User: The target is a sigma-70 family RNA polymerase sigma factor, and the starting design is a 63-residue minibinder.

Target: MASVTEEPEAGVDSLPIDVELISGITDDVLKMELSTSTREDIDFKTTRGIGFLRLLLAEELGANDDDDVMDLFHQAYKLLDLTSRPGRQTPSFTAFFFMREVANLTRRLMWVYVERNGGALQ

Starting binder: SEKERRLTRLMEIMIKLEAELQELKEKIAESGGKAREELEAELEKTRKELDETFKEYAEVMAQ

Co-folded model of the target and the binder:
């Protein structure tokens, strides 16, 4: 009973990351236009993107053995720092730029995941 | 630096354009007929300016 309640990502390979889903969602974000985006939608997609970013950061991607991956992790943690997050006073174009930065970094980590897990990108 | 000055100008332009978009949206909400059509055309022009300015901003940020 207790072992079933452990987080899937805490189990070794409990659930593979859905690369096709993440790729499609981040691509859609990068196709957005600022002028027709609502702040509500920007904030929603930022929150969802941060979730994907954190999911990838929880994977063992070899950061301790690869300086390039370690740099990506540092960039991700810097981006996720609470002082970097857009707030209510943040102009929409700044929040929009942040949303895109989350998507870009998520895609870079996604490719690391794909390379380390046998290149199974759909 | 030159990059910082360019970024500052682009941010000022975007702040102004976003304010104009908000004003136009409010006017459109209270308009009809030909007046609404004219405001919607101005809105589209302002949207294009904002998107072009943002693209330049993002390019400068990447330098």
């Amino acid at each position: 009973m207790a072992s079933v309640t452990e987080e899937p990502e805490a189990g070794v390979d409990s659930l593979p990351i859905d690369v096709e889903l993440i790729s499609g969602i981040t691509d859609d974000v990068l196709k957005m236009e600022l002028s027709t985006s609502t702040r509500e939608d920007i904030d929603f997609k930022t929150t969802r993107g941060i979730g994907f970013l954190r999911l990838l950061l929880a994977e063992e991607l070899g950061a301790n053995d690869d300086d390039d991956v370690m740099d990506l992790f540092h960039q991700a943690y810097k981006l996720l720092d609470l002082t970097s997050r857009p707030g209510r006073q943040t102009p929409s174009f700044t929040a929009f730029f942040f949303m895109r930065e989350v998507a870009n970094l998520t895609r870079r980590l996604m490719w690391v995941y794909v390379e380390r897990n046998g290149g199974a990108l759909q | 630096s030159e990059k910082e000055r360019r970024l500052t100008r682009l941010m000022e332009i975007m702040i102004k354009l976003e304010a104009e978009l908000q004003e136009l949206k409010e006017k459109i909400a209270e308009s009809g007929g030909k007046a609404r059509e004219e405001l919607e055309a101005e809105l589209e022009k302002t949207r294009k300016e904002l998107d072009e300015t943002f693209k330049e901003y993002a390019e400068v940020m990447a330098q």

What is the site like?

Model: It pairs a target loop, Glu33 to Thr36, with a helical patch that includes Phe93, Phe96, Phe97 and Arg100. The binder's first helix meets Phe93, while its second spans the loop and the rest of the patch. All structures and binding changes here are computed, not measured. Each candidate is compared with its parent, the best design so far.

User: Binder Asp51, in the second helix, lies against target Glu33 and hydrogen-bonds to Ser35 and the backbone of Leu34 and Ser35. Does D51S weaken or strengthen the association?

Model: It is predicted to weaken it greatly. No reliable pose emerges. Serine is probably too short to hold the loop as aspartate does, a loss that outweighs removing a negative charge beside Glu33.

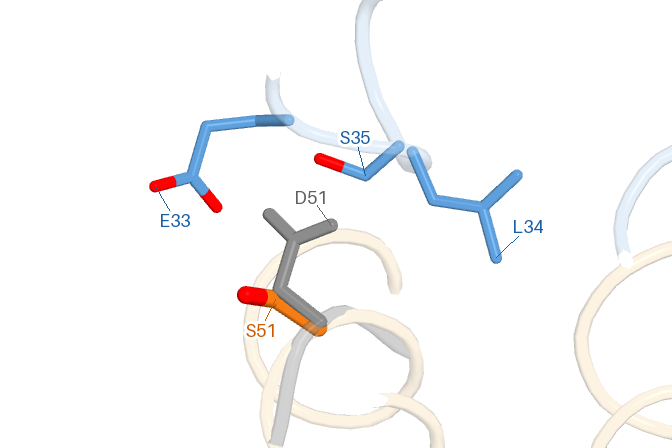
D51S is laid onto the parent's pose, with the old side chain gray, the new one orange, and target Glu33, Leu34 and Ser35 blue. Here and below, any dashes link polar atoms that lie close in one sampled model; the text goes by what most predictions agree on, which may be fewer bonds.

User: Binder Arg47, a turn earlier, rests against target Ser35 and Thr36. Is R47S likely to make the binder stickier?

Model: No, likely far less sticky. The binder cannot be placed with confidence, perhaps because serine lacks the reach to cover this end of the loop.

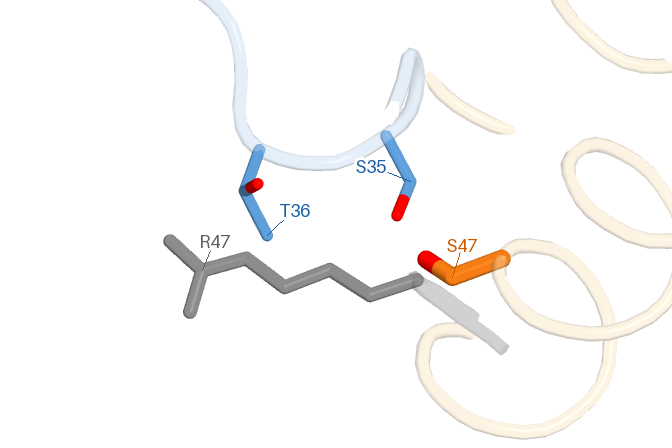
R47S is shown with target Ser35 and Thr36.

User: Binder Met14, in the first helix, contacts target Phe93. Should M14R bind worse than the parent?

Model: Yes, it is expected to bind far worse. Its placement is uncertain, but burying a charge beside an aromatic ring could cost more than it returns.

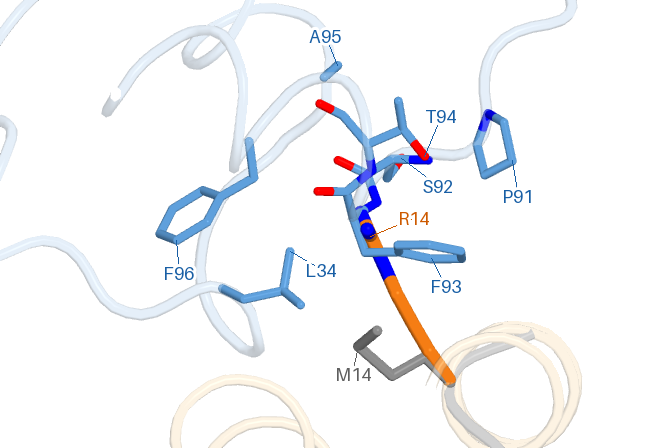
M14R is overlaid on the parent's pose near target Leu34 and Pro91 through Phe96.

User: Tell me whether M14F, which keeps that neighbor of Phe93 hydrophobic, affects binding.

Model: It seems to: predicted binding weakens sharply, with no dependable pose. Taken with arginine, this suggests the position needs a side chain both nonpolar and flexible.

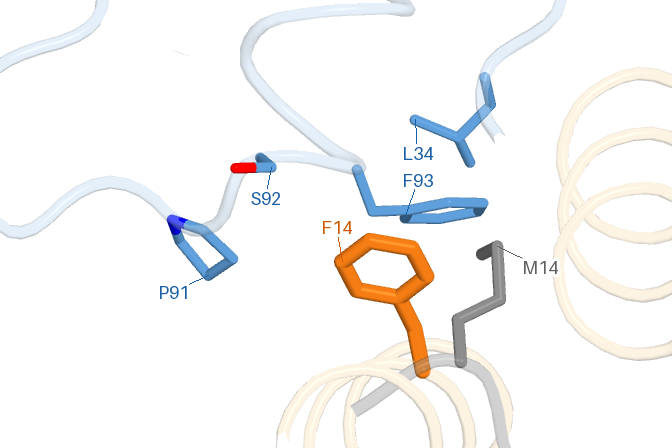
M14F is shown with target Leu34, Pro91, Ser92 and Phe93.

User: Binder Glu18, in the first helix, touches target Phe93 and hydrogen-bonds to its backbone. After E18D, does binding go down?

Model: Yes, modelled binding drops steeply. The complex is poorly defined. Aspartate keeps the charge but is one carbon shorter, so it may not reach the backbone.

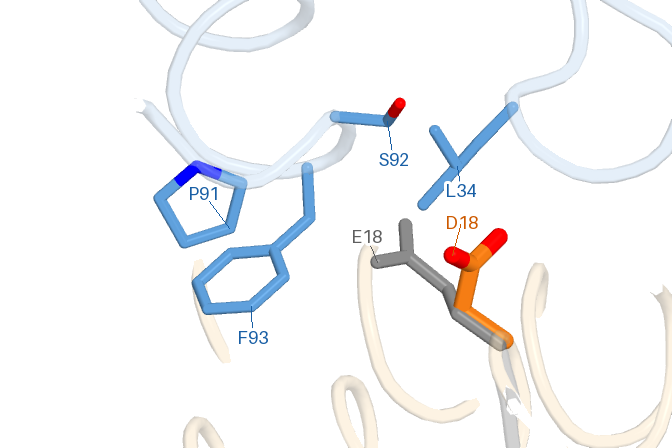
E18D is laid onto the parent's pose beside target Leu34, Pro91, Ser92 and Phe93.

User: Is E18A, at that same contact, likely to hurt the interaction?

Model: Yes, it likely hurts badly. No convincing arrangement appears, plausibly because alanine gives up both the polar group and most of the packing surface.

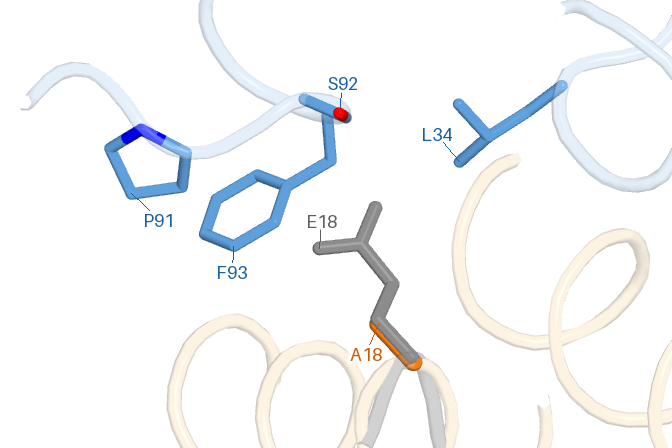
E18A is overlaid on the parent's pose with target Leu34, Pro91, Ser92 and Phe93.

User: Binder Met11, in the first helix, also leans on target Phe93. Does M11I weaken or strengthen the association?

Model: It weakens the predicted association greatly, leaving no trustworthy pose. Isoleucine branches close to the backbone and may crowd the ring where methionine can bend away.

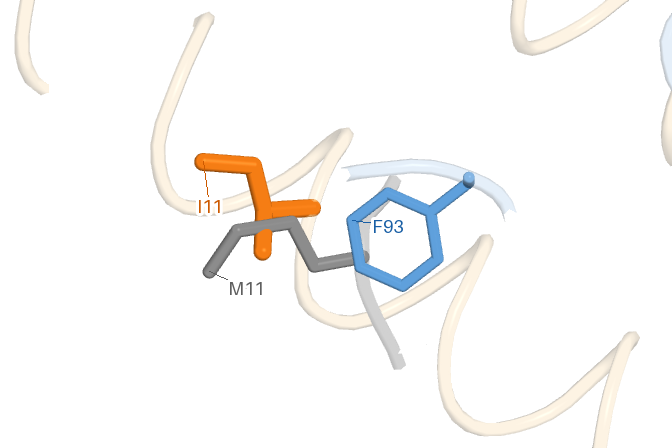
M11I is shown with target Phe93.

User: Is E18Q, which replaces the binder's acid at the Phe93 backbone with an amide, likely to make it stickier?

Model: No, likely less sticky. Gln18 only grazes target Leu34, Ser92 and Phe93, and the hydrogen bond is gone. Keeping glutamate's length may explain why it costs less than aspartate or alanine.

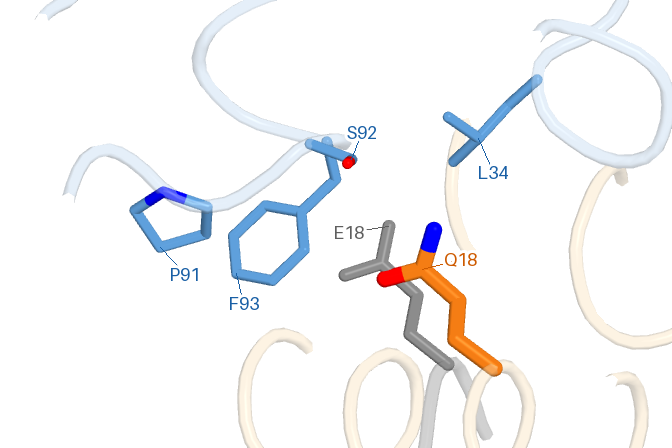
E18Q is shown with target Leu34, Pro91, Ser92 and Phe93.

User: Binder Leu21, in the first helix, just brushes target Ser35. Should L21I bind worse than the parent?

Model: No, it is predicted to bind better, and this candidate becomes the parent. Ile21 makes no consistent contact with the target, so contacts do not explain the gain.

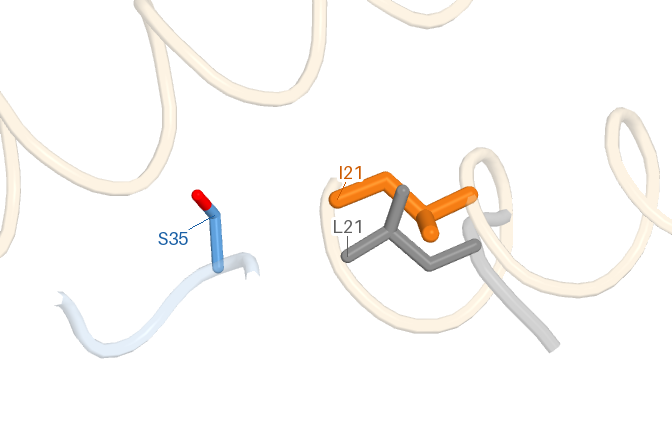
L21I is shown with target Ser35.

User: Binder Leu50, in the second helix, sits against target Leu34 and Ser35. Tell me whether L50V affects binding.

Model: It seems to: computed binding is much weaker. Val50 still meets both residues, but binder Arg47 loses its contact with target Thr36. The shorter side chain may change how the helix sits on the loop.

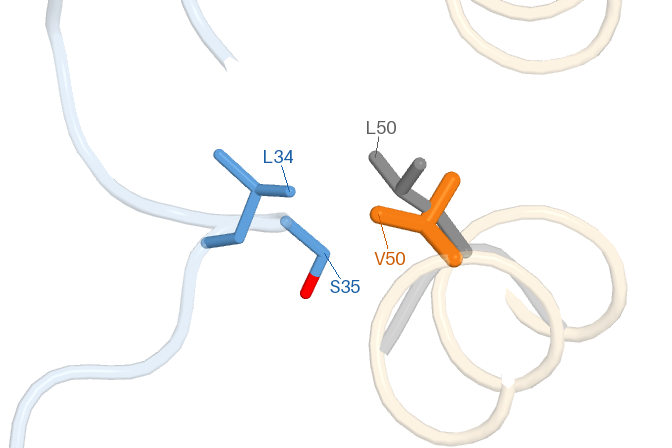
L50V is shown with target Leu34 and Ser35.

User: R47H replaces the binder arginine lying along target Ser35 and Thr36. Does binding go down?

Model: Yes, predicted binding falls a long way, and the pose is unresolved. As with serine, the missing feature may be arginine's reach or its positive charge.

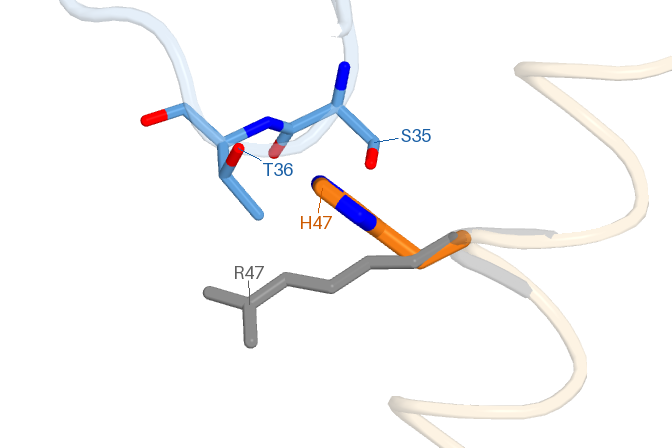
R47H is laid onto the parent's pose beside target Ser35 and Thr36.

User: Binder Tyr57, in the second helix, presses against target Phe97. Is Y57M likely to hurt the interaction?

Model: Yes, it likely hurts a great deal. Met57 touches both Phe93 and Phe97, so reaching more residues is not enough. A broad, rigid ring probably fits this aromatic patch better.

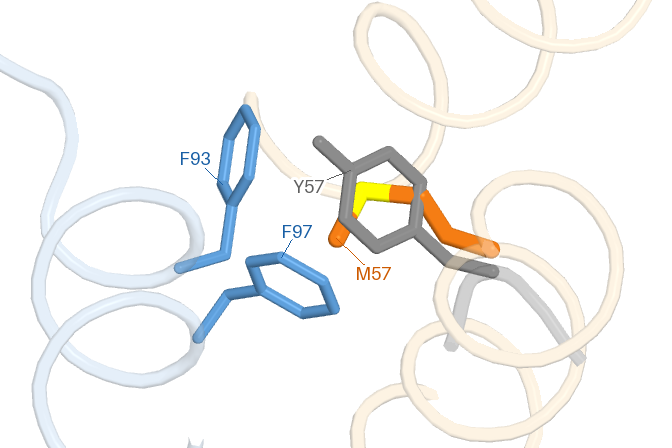
Y57M is shown with target Phe93 and Phe97.

User: In the parent carrying Ile21, binder Glu18 only skims target Leu34, Ser92 and Phe93. Does E18Q weaken or strengthen the association here?

Model: It weakens the modelled association again. Gln18 gains a hydrogen bond to Ser92, so the contacts do not account for the loss. Glutamate's charge may matter in itself.

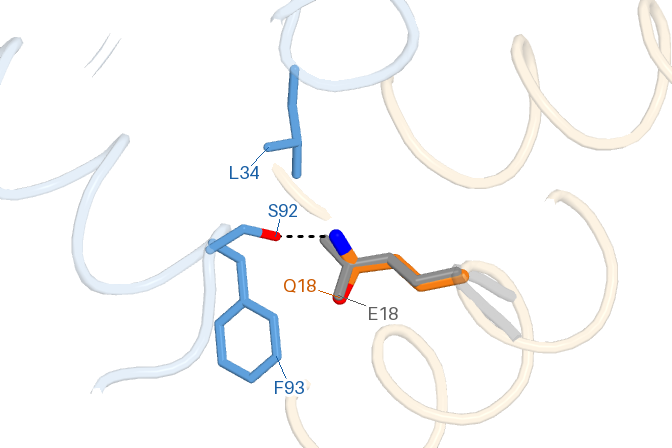
E18Q is shown with target Leu34, Ser92 and Phe93.

User: L50D puts an acid where the binder's leucine meets target Leu34 and Ser35. Is it likely to be stickier?

Model: No, likely less sticky. The binder adopts a different pose, in which Asp50 forms a salt bridge with target Arg54. A charge presumably suits the original spot against Leu34 poorly.

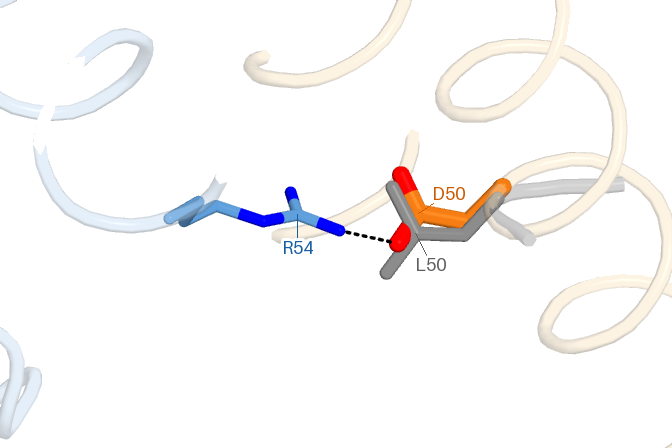
L50D is shown with target Arg54, with the parent laid onto the new pose.

User: D51F puts a ring in place of the binder aspartate that hydrogen-bonds to the target loop. Should it bind worse than the parent?

Model: Yes, far worse in the prediction, with no credible docking. Phenylalanine's side chain cannot make those bonds. Along with serine, it points to a need for aspartate's particular polar fit.

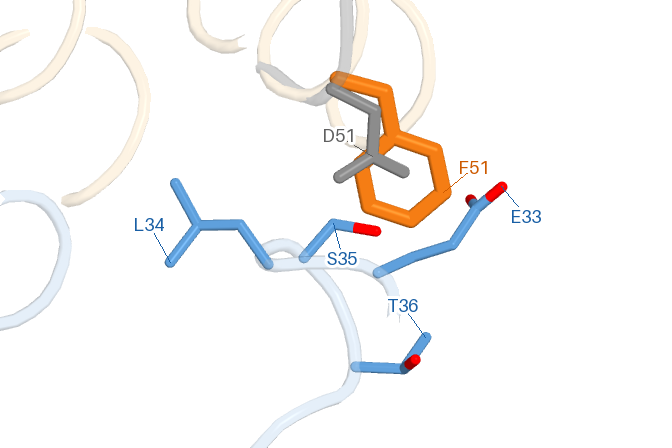
D51F is overlaid on the parent's pose with target Glu33 through Thr36.

User: M11G removes the binder's methionine side chain from against target Phe93. Tell me whether it affects binding.

Model: It seems to: predicted binding improves greatly, and this candidate becomes the parent. Gly11 hardly reaches Phe93, but binder Tyr57 now settles against that ring. Clearing space may let the aromatics meet, which would also fit the crowding suspected with isoleucine.

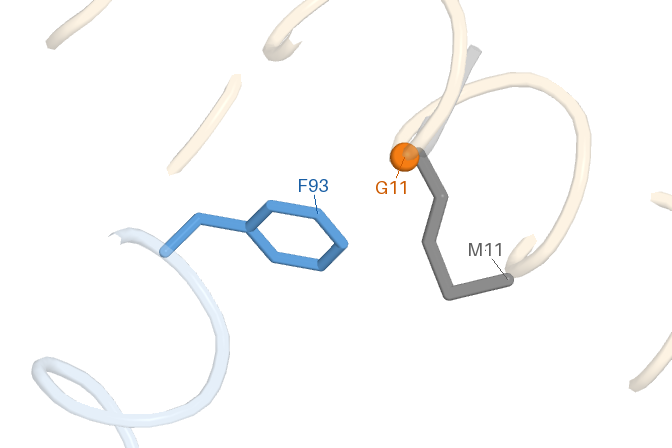
M11G is shown with target Phe93.

User: Which candidate is best overall?

Model: The one carrying L21I and M11G. It is predicted to bind far better than the start, and its interface is modelled with confidence.

Its sequence is: SEKERRLTRLGEIMIKLEAEIQELKEKIAESGGKAREELEAELEKTRKELDETFKEYAEVMAQ

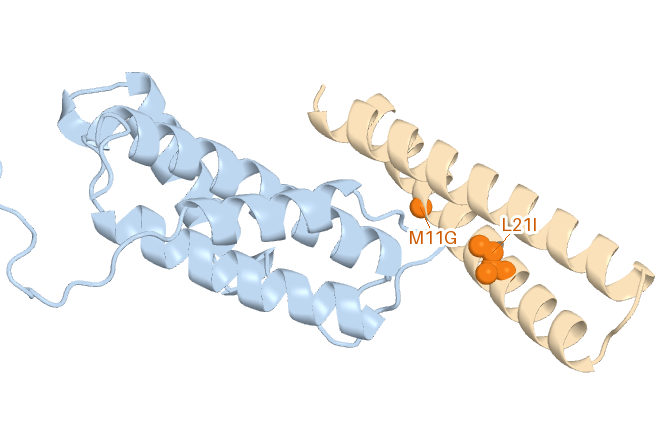
The whole complex shows the target in pale blue and the binder in pale orange, with orange spheres marking M11G and L21I.

User: What does this target want from a binder?

Model: At the target loop, the predictions favor binder Asp51 for hydrogen bonds, Leu50 for nonpolar packing and the long Arg47 along Ser35 and Thr36.

On the aromatic patch, they favor hydrophobic cover: binder Met14 and Ile15 on target Phe93, Tyr57 across Phe93 and Phe97, and Ala58 and Met61 on Phe97. Binder Phe54 links the two regions, touching target Leu34, Phe96, Phe97 and Arg100. Binder positions 15, 54, 58 and 61 are never edited, so their roles rest on modelled contacts alone.

The predictions also favor glycine at binder position 11, glutamate at 18 and isoleucine at 21, although these make little direct contact. They disfavor shortening residues 18, 47 or 50, neutralizing Glu18, replacing Asp51, adding charge at 14 or 50, placing rigid bulk at 11 or 14, and losing the ring at 57.